Engineer: A methionine at the very start of our target, a bacterial thioesterase, lies between a helix and a strand of a 93-residue minibinder.

The target sequence is: MRIEIPEYKKWVHEMRFKVRWGDMDAMGHVNNAMYFRYLETARIDWMVEAGMAPTPGGQGPVIVNAFCNFHQQLAYPDEVLLKMYVSDPGRTTFETWGTMERISEPGVICAAGGGTVIWVDFPRQKAIELPGWVREMVGAGTSPG

The starting binder is: GNVYAVFDTLEDLLEEVRKGLSKDSAEELVKELRDIFKQFKRSKAYQNHVIFIFFIDNKEVTITFERDPKTGKIKPILEIFPIPNPYSFLRRQ

Folding the sequences together gives this model.
Amino acid sequence: MRIEIPEYKKWVHEMRFKVRWGDMDAMGHVNNAMYFRYLETARIDWMVEAGMAPTPGGQGPVIVNAFCNFHQQLAYPDEVLLKMYVSDPGRTTFETWGTMERISEPGVICAAGGGTVIWVDFPRQKAIELPGWVREMVGAGTSPG
Amino acid sequence: GNVYAVFDTLEDLLEEVRKGLSKDSAEELVKELRDIFKQFKRSKAYQNHVIFIFFIDNKEVTITFERDPKTGKIKPILEIFPIPNPYSFLRRQ
């Protein structure tokens, strides 16, 4: 898997949020697990907006891996812009990516991560081909940035 | 039932992965981790640390690579948690 945000990707979503006091651990910084929750929230929000929300007994997206690189710590109080991207549609998979920056310091990346999405038939617990409308939405030839 | 361990080398971590997973799943993940570690060693953008989470064999496998800023030495860290449903990650959280 690639561990750097790719040059060719499609910007599909963004999420602006305030760091909550409860997001911090005893060391006074956002717990590393919370970065994965921020990434998940943005991914789910996009998927719901795009009509991809999984349904019980049907088919839908599942994440099979995730990663996050930590460049600068976040703490309460602060406000964050998370930008979300997709790339690399395969037969059953596509890649998701996210960057986090403080509203007060645009362009300074605090953390960056991603995860691989696989399309699943839930009753059969089996990977299946991306629906054509999903493949079109995540695109093959996307512009930089 | 959790596994948590810090290792001196990637190869020591990989041996623990082989013990914790089925043969086919372990070989798949070991191949992936070698590729990822090679990328991390060469990448200046990941100088502090990176966390990877894999959902495989009804387990959550977390690998952390931390680089010592003074020596450049990488300490791999492994955690393994059993999970009841591998396709529930999107619904968790």

Analyst: That methionine is target M1. The binder strand also pairs, backbone to backbone, with target V64, A66, C68 and F70. All the structures and binding outcomes here are predicted, not measured. Each mutant is built on and compared with the template, meaning the best binder so far.

Engineer: Binder E32 packs against target M1 and hydrogen-bonds to its backbone, while F40, on the same binder helix, grazes target I3. Would E32Q with F40Y hurt binding?

Analyst: No, the prediction shows no real effect, so the template stays. Q32 only brushes target M1, and Y40 remains marginal. The lost hydrogen bond seems dispensable in this pairing.

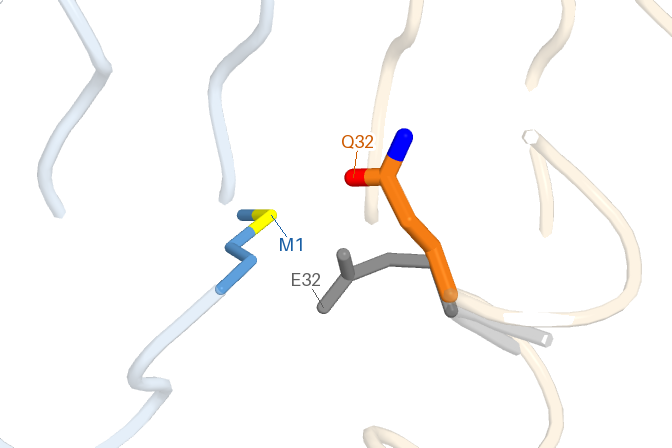
E32Q beside target M1, with the old side chain gray, the new one orange and target residues blue. Here and below, any dashes link polar atoms that lie close in one sampled model; only those that persist from model to model count as bonds in the text.

Engineer: Binder I51, on the strand, contacts target N32, F36 and F70. Binder L90, in a loop, rests on target M47, P61, V62 and I63. What are I51V and L90E likely to do to binding?

Analyst: Nothing much, as modelled, and neither is kept. The shorter V51 loses target N32 but retains both phenylalanines. E90 has no stable contact, though a new backbone hydrogen bond from binder Q93 to target R43 may compensate.

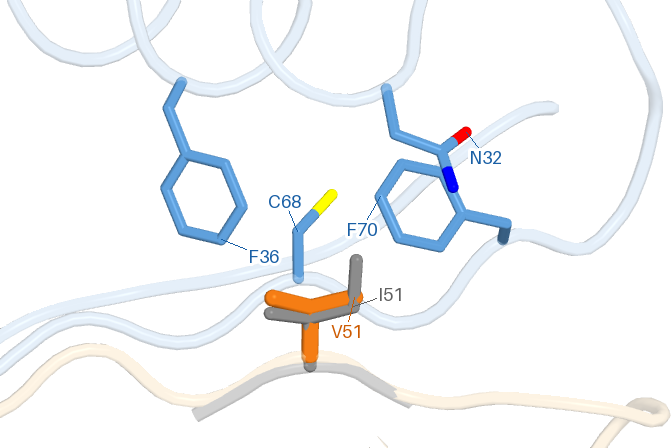
I51V with target N32, F36, C68 and F70.

Engineer: Binder loop residue Q47 has no lasting contact, and strand residue H49 lies against target F70, pairing with its backbone. Do Q47Y and H49L leave binding unchanged?

Analyst: No, predicted binding goes up, and this mutant becomes the template. Y47 lies against target N69 and H71, while L49 keeps the histidine's contacts. The ring's added surface plausibly outweighs some hydrogen bonds lost nearby, but this mutant can't divide the credit between the mutations.

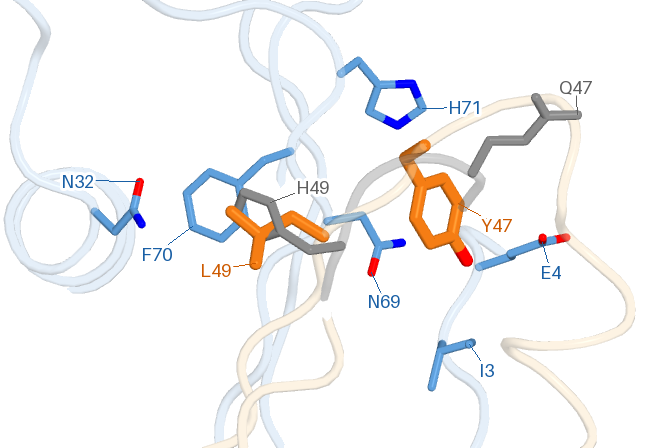
H49L and Q47Y with target I3, E4, N32, N69, F70 and H71.

Engineer: Binder I51 still touches target N32, F36 and F70. Tighter or looser binding after I51V alone?

Analyst: Neither, really, in the prediction, so I51 stays. Valine again gives up target N32 while holding F36, F70 and the backbone pairing with C68. Like isoleucine, it is hydrophobic and beta-branched, which probably suits a strand facing aromatic rings.

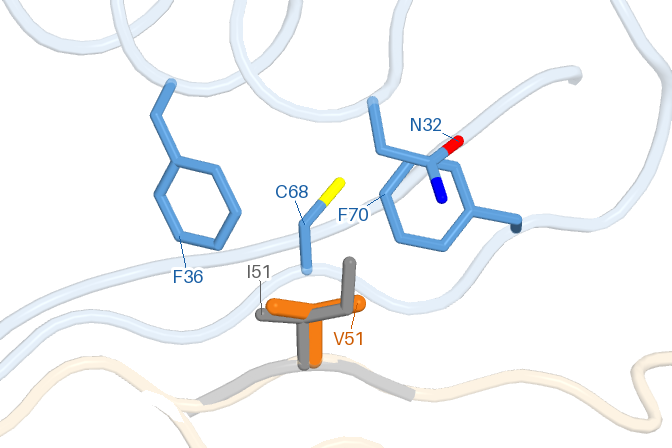
I51V among target N32, F36, C68 and F70.

Engineer: Binder N48, in the loop before the strand, only skims target F70. I'm worried N48T might wreck binding. Should I be?

Analyst: Yes, to a degree: binding is predicted to worsen, and N48 stays. T48 skims target F70 just the same, so the contacts don't explain the loss.

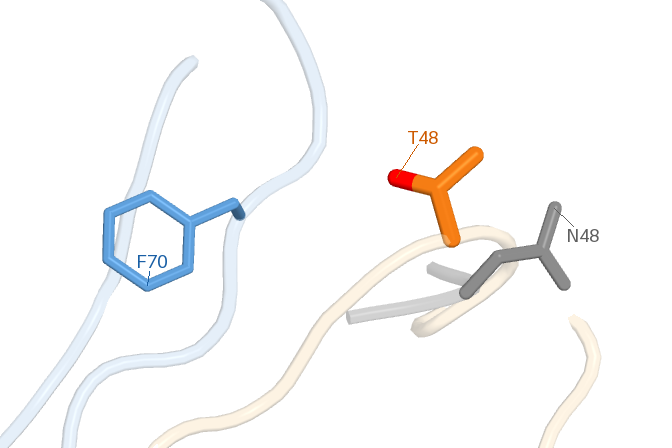
N48T next to target F70.

Engineer: Binder I51 sits against target N32, F36 and F70, and binder loop residue P86 just reaches target V62. Do I51N and P86R make the binder stickier?

Analyst: No, it's predicted to be far less sticky, and both are dropped. N51 keeps target F36 and the backbone pairing but loses N32 and F70. R86 grazes target V62 and Q125. A polar amide may suit that aromatic patch poorly, though this mutant alone can't assign blame.

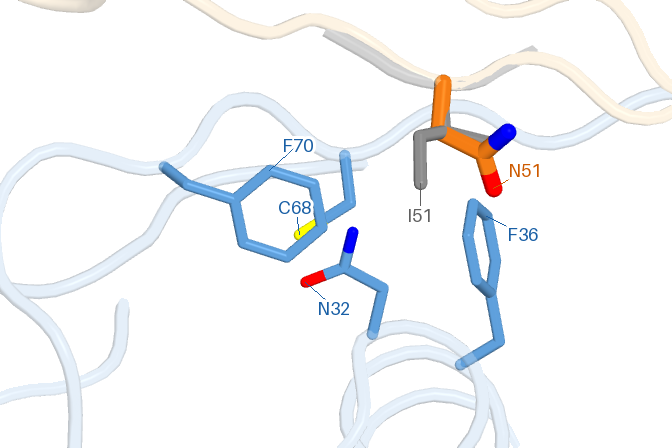
I51N with target N32, F36, C68 and F70.

Engineer: Binder loop residue N85 has only a glancing contact with target Q125. Would N85T hurt how the binder sticks?

Analyst: No real effect is expected, and the template stands. T85 makes no consistent contact, but there was apparently little to lose.

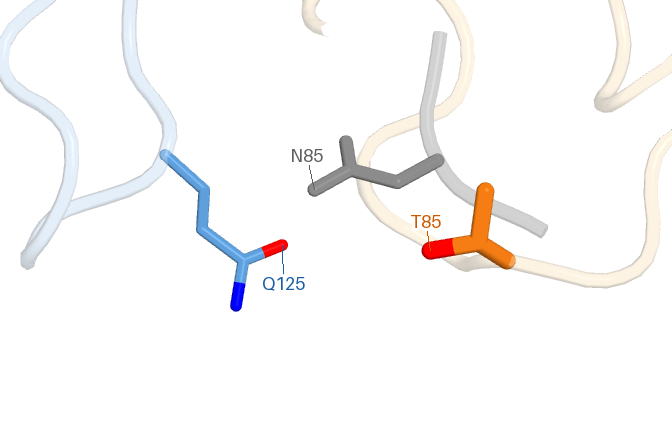
N85T near target Q125.

Engineer: Binder loop residue F89 leans on target F122, and binder I51 has its usual partners, target N32, F36 and F70. What's I51L with F89E likely to do?

Analyst: Diminish predicted binding sharply, so neither is kept. L51 loses target N32 and F70, and E89 finds no stable partner. Leucine branches farther from the backbone and may fit badly despite being hydrophobic, while glutamate puts a charge where a ring was packing. Either or both could be responsible.

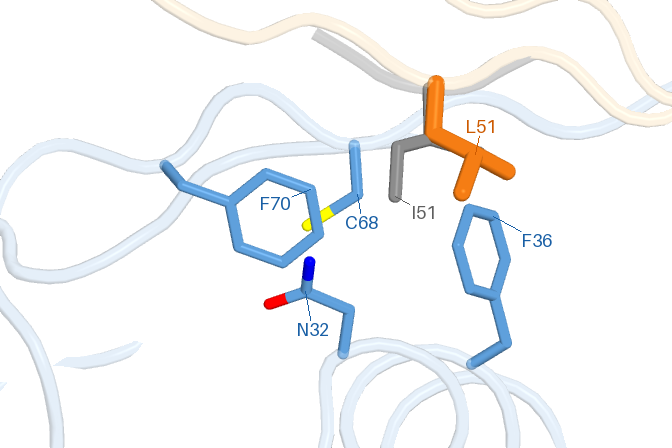
I51L with target N32, F36, C68 and F70.

Engineer: Binder F40 and P86 lightly touch target I3 and V62, respectively. Does F40Y with P86R leave binding unchanged?

Analyst: Yes, about unchanged as computed, and the template stays. Both new side chains remain peripheral, although binder Y87 gains target V64 and I118, and binder F89 gains target P56. Since P86R is tolerated here, I51N looks the likelier cause of their earlier joint loss.

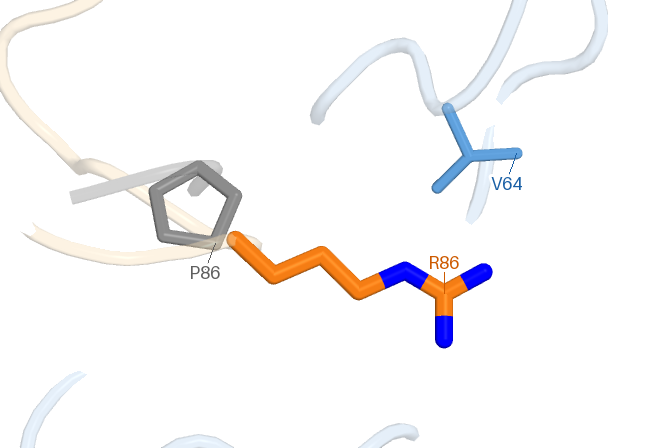
P86R shown with target V64.

Engineer: On the binder strand, V50 rests against target N69. Tighter or looser after V50T?

Analyst: Tighter, by prediction, and V50T joins the template. T50 keeps that packing and adds hydrogen bonds to target N69 and the C68 backbone. Binder Y47 also gains a hydrogen bond to target N69. Threonine has nearly valine's shape plus a hydroxyl, so it likely satisfies these polar groups without disturbing the strand.

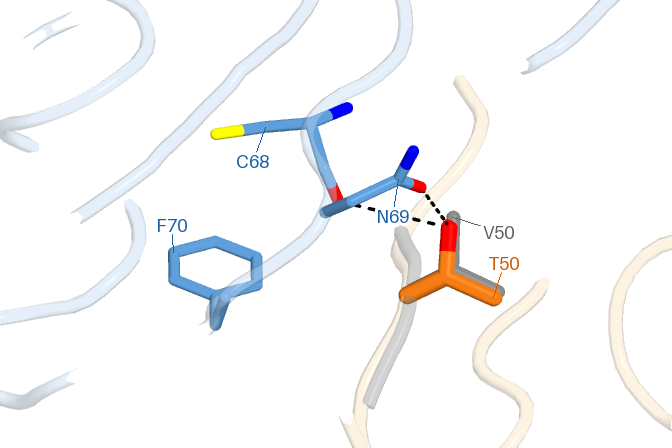
V50T with target C68, N69 and F70.

Engineer: Binder loop residue Y46 hydrogen-bonds through its backbone to target H71. Should I worry that Y46R might wreck binding?

Analyst: No, it seems to leave predicted binding alone, and it isn't adopted. R46 forms a salt bridge with target E4, but the bond to H71 goes, which may be an even trade.

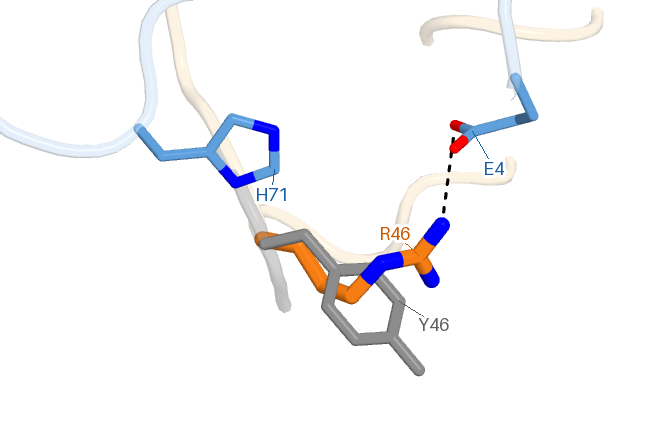
Y46R with target E4 and H71.

Engineer: Binder N48 grazes target F70, and binder F89 now nestles against target P54, T55, P56 and F122. Do N48K and F89Y make the binder stickier?

Analyst: No, less sticky in the model, so the template holds. K48 hydrogen-bonds to target N32 and both pairs and packs with F70, while Y89 moves to target V62, I118, V120 and Q125. But the binder shifts position, and its Y47 loses hydrogen bonds to target E4 and N69. The new contacts apparently don't repay that rearrangement, whichever mutation drives it.

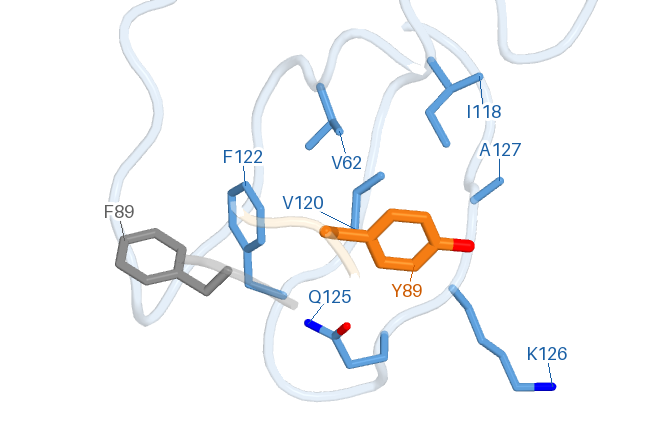
F89Y with target V62, I118, V120, F122 and Q125, the old binder overlaid on the new pose.

Engineer: Binder Y47 hydrogen-bonds to target E4 and N69 and packs against N69 and H71. Would reverting it with Y47Q hurt?

Analyst: Yes, it's predicted to hurt, and Y47 stays. Q47 holds no steady contact, binder Y46 loses its bond to target H71, and binder T50 loses its bond to target C68. This isolates the tyrosine's contribution and suggests that it also steadies its neighbors.

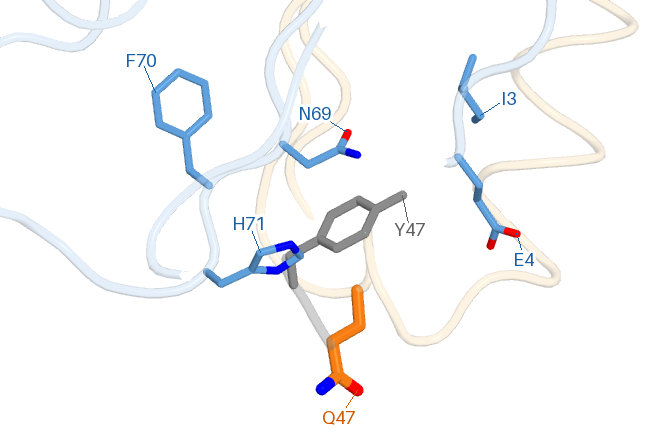
Y47Q with target I3, E4, N69, F70 and H71.

Engineer: Farther along the binder strand, F55 contacts target I63 and V64 and pairs with the V64 backbone. What's F55Y likely to do to binding?

Analyst: Likely nothing, according to the prediction, so F55 remains. Y55 makes the same contacts, presumably because the ring does the packing and the hydroxyl adds no target partner.

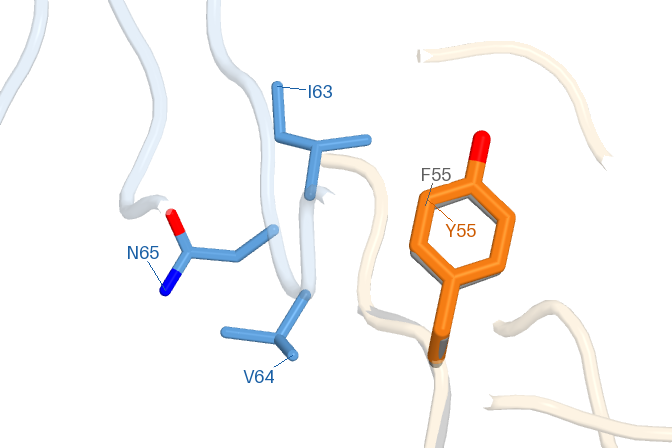
F55Y with target I63, V64 and N65.

Engineer: Binder helix residue Q39 hydrogen-bonds to the backbone of target M1 and I3 and packs against I3. Binder T50 bonds to target C68 and N69. Do Q39N and T50Y leave binding unchanged?

Analyst: No, computed binding falls a long way, and both are discarded. N39 scarcely reaches target I3. Y50 lies against target I3 and N69 without threonine's hydrogen bonds, and binder Y47 loses its bonds to target E4 and N69. Asparagine may be too short and tyrosine too bulky, but their effects aren't separated.

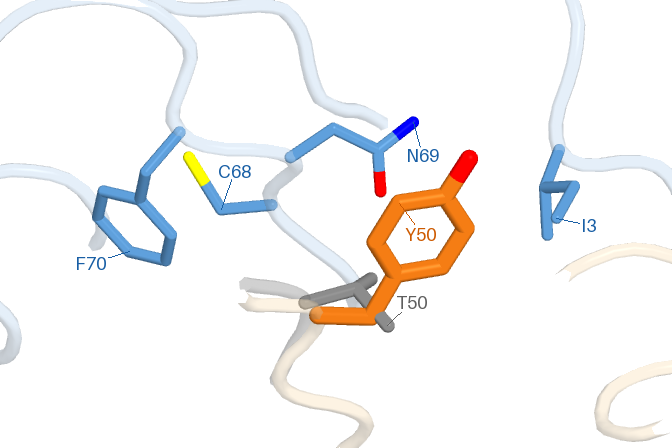
T50Y with target I3, C68, N69 and F70.

Engineer: On the binder strand, F52 covers target M1, I3 and F67, and F54 meets target M1 and N65. Tighter or looser after F52A with F54Q?

Analyst: Much looser, as predicted, and the template is retained. The binder shifts, A52 has only a backbone pairing with target A66, and Q54 has no lasting contact. Removing both rings probably strips away the hydrophobic packing around target M1, though each ring's share is unknown.

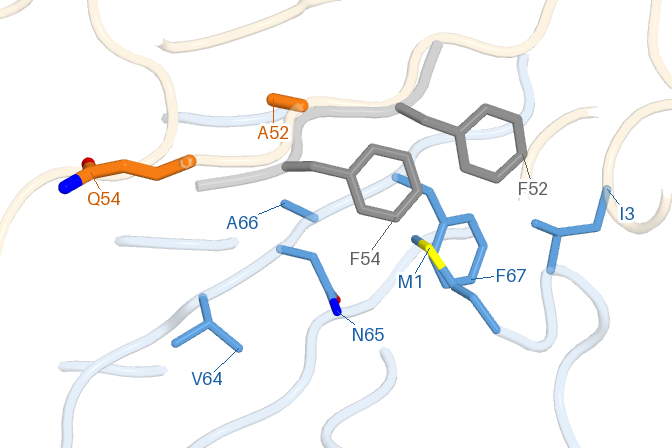
F52A and F54Q with target M1, I3, V64, N65, A66 and F67.

Engineer: Which binder comes out best overall?

Analyst: The one carrying Q47Y, H49L and V50T. It is predicted to bind better than the start, with a confidently modelled interface.

Its sequence is: GNVYAVFDTLEDLLEEVRKGLSKDSAEELVKELRDIFKQFKRSKAYYNLTIFIFFIDNKEVTITFERDPKTGKIKPILEIFPIPNPYSFLRRQ

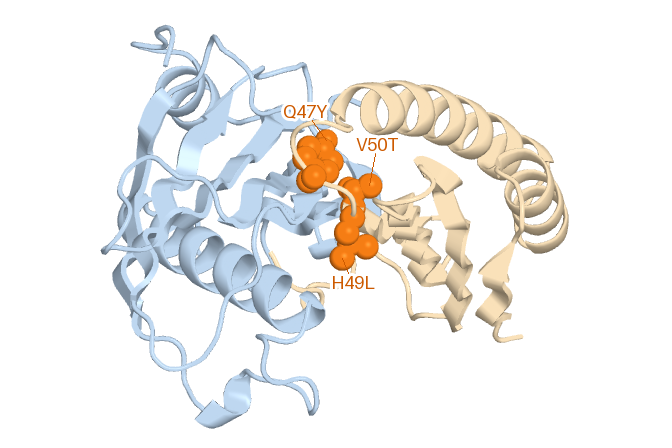
The final complex, with the target pale blue, the binder pale orange and the side chains changed by Q47Y, H49L and V50T as orange spheres.

Engineer: So what does this target want from a binder?

Analyst: The predictions favor a strand whose positions 49, 51, 53 and 55 pair with the backbone of target F70, C68, A66 and V64. At binder 51 they favor isoleucine or valine, reaching both target F36 and F70, and at binder 55 either phenylalanine or tyrosine serves. Around target N69, they favor tyrosine at binder 47 and a compact threonine at 50, combining packing with hydrogen bonds. The best model also holds the target's N-terminus with the rings of binder F52 and F54 and the long amide of Q39, and sets binder F89 against target P54, P56 and F122.

They disfavor the binder mutations N48T and Y47Q, and N48K with F89Y. The steepest predicted losses come from pairs, so those warnings are joint: I51N with P86R, I51L with F89E, Q39N with T50Y, and F52A with F54Q. An extra contact, even a salt bridge, needn't improve predicted binding when an existing one is lost along the way.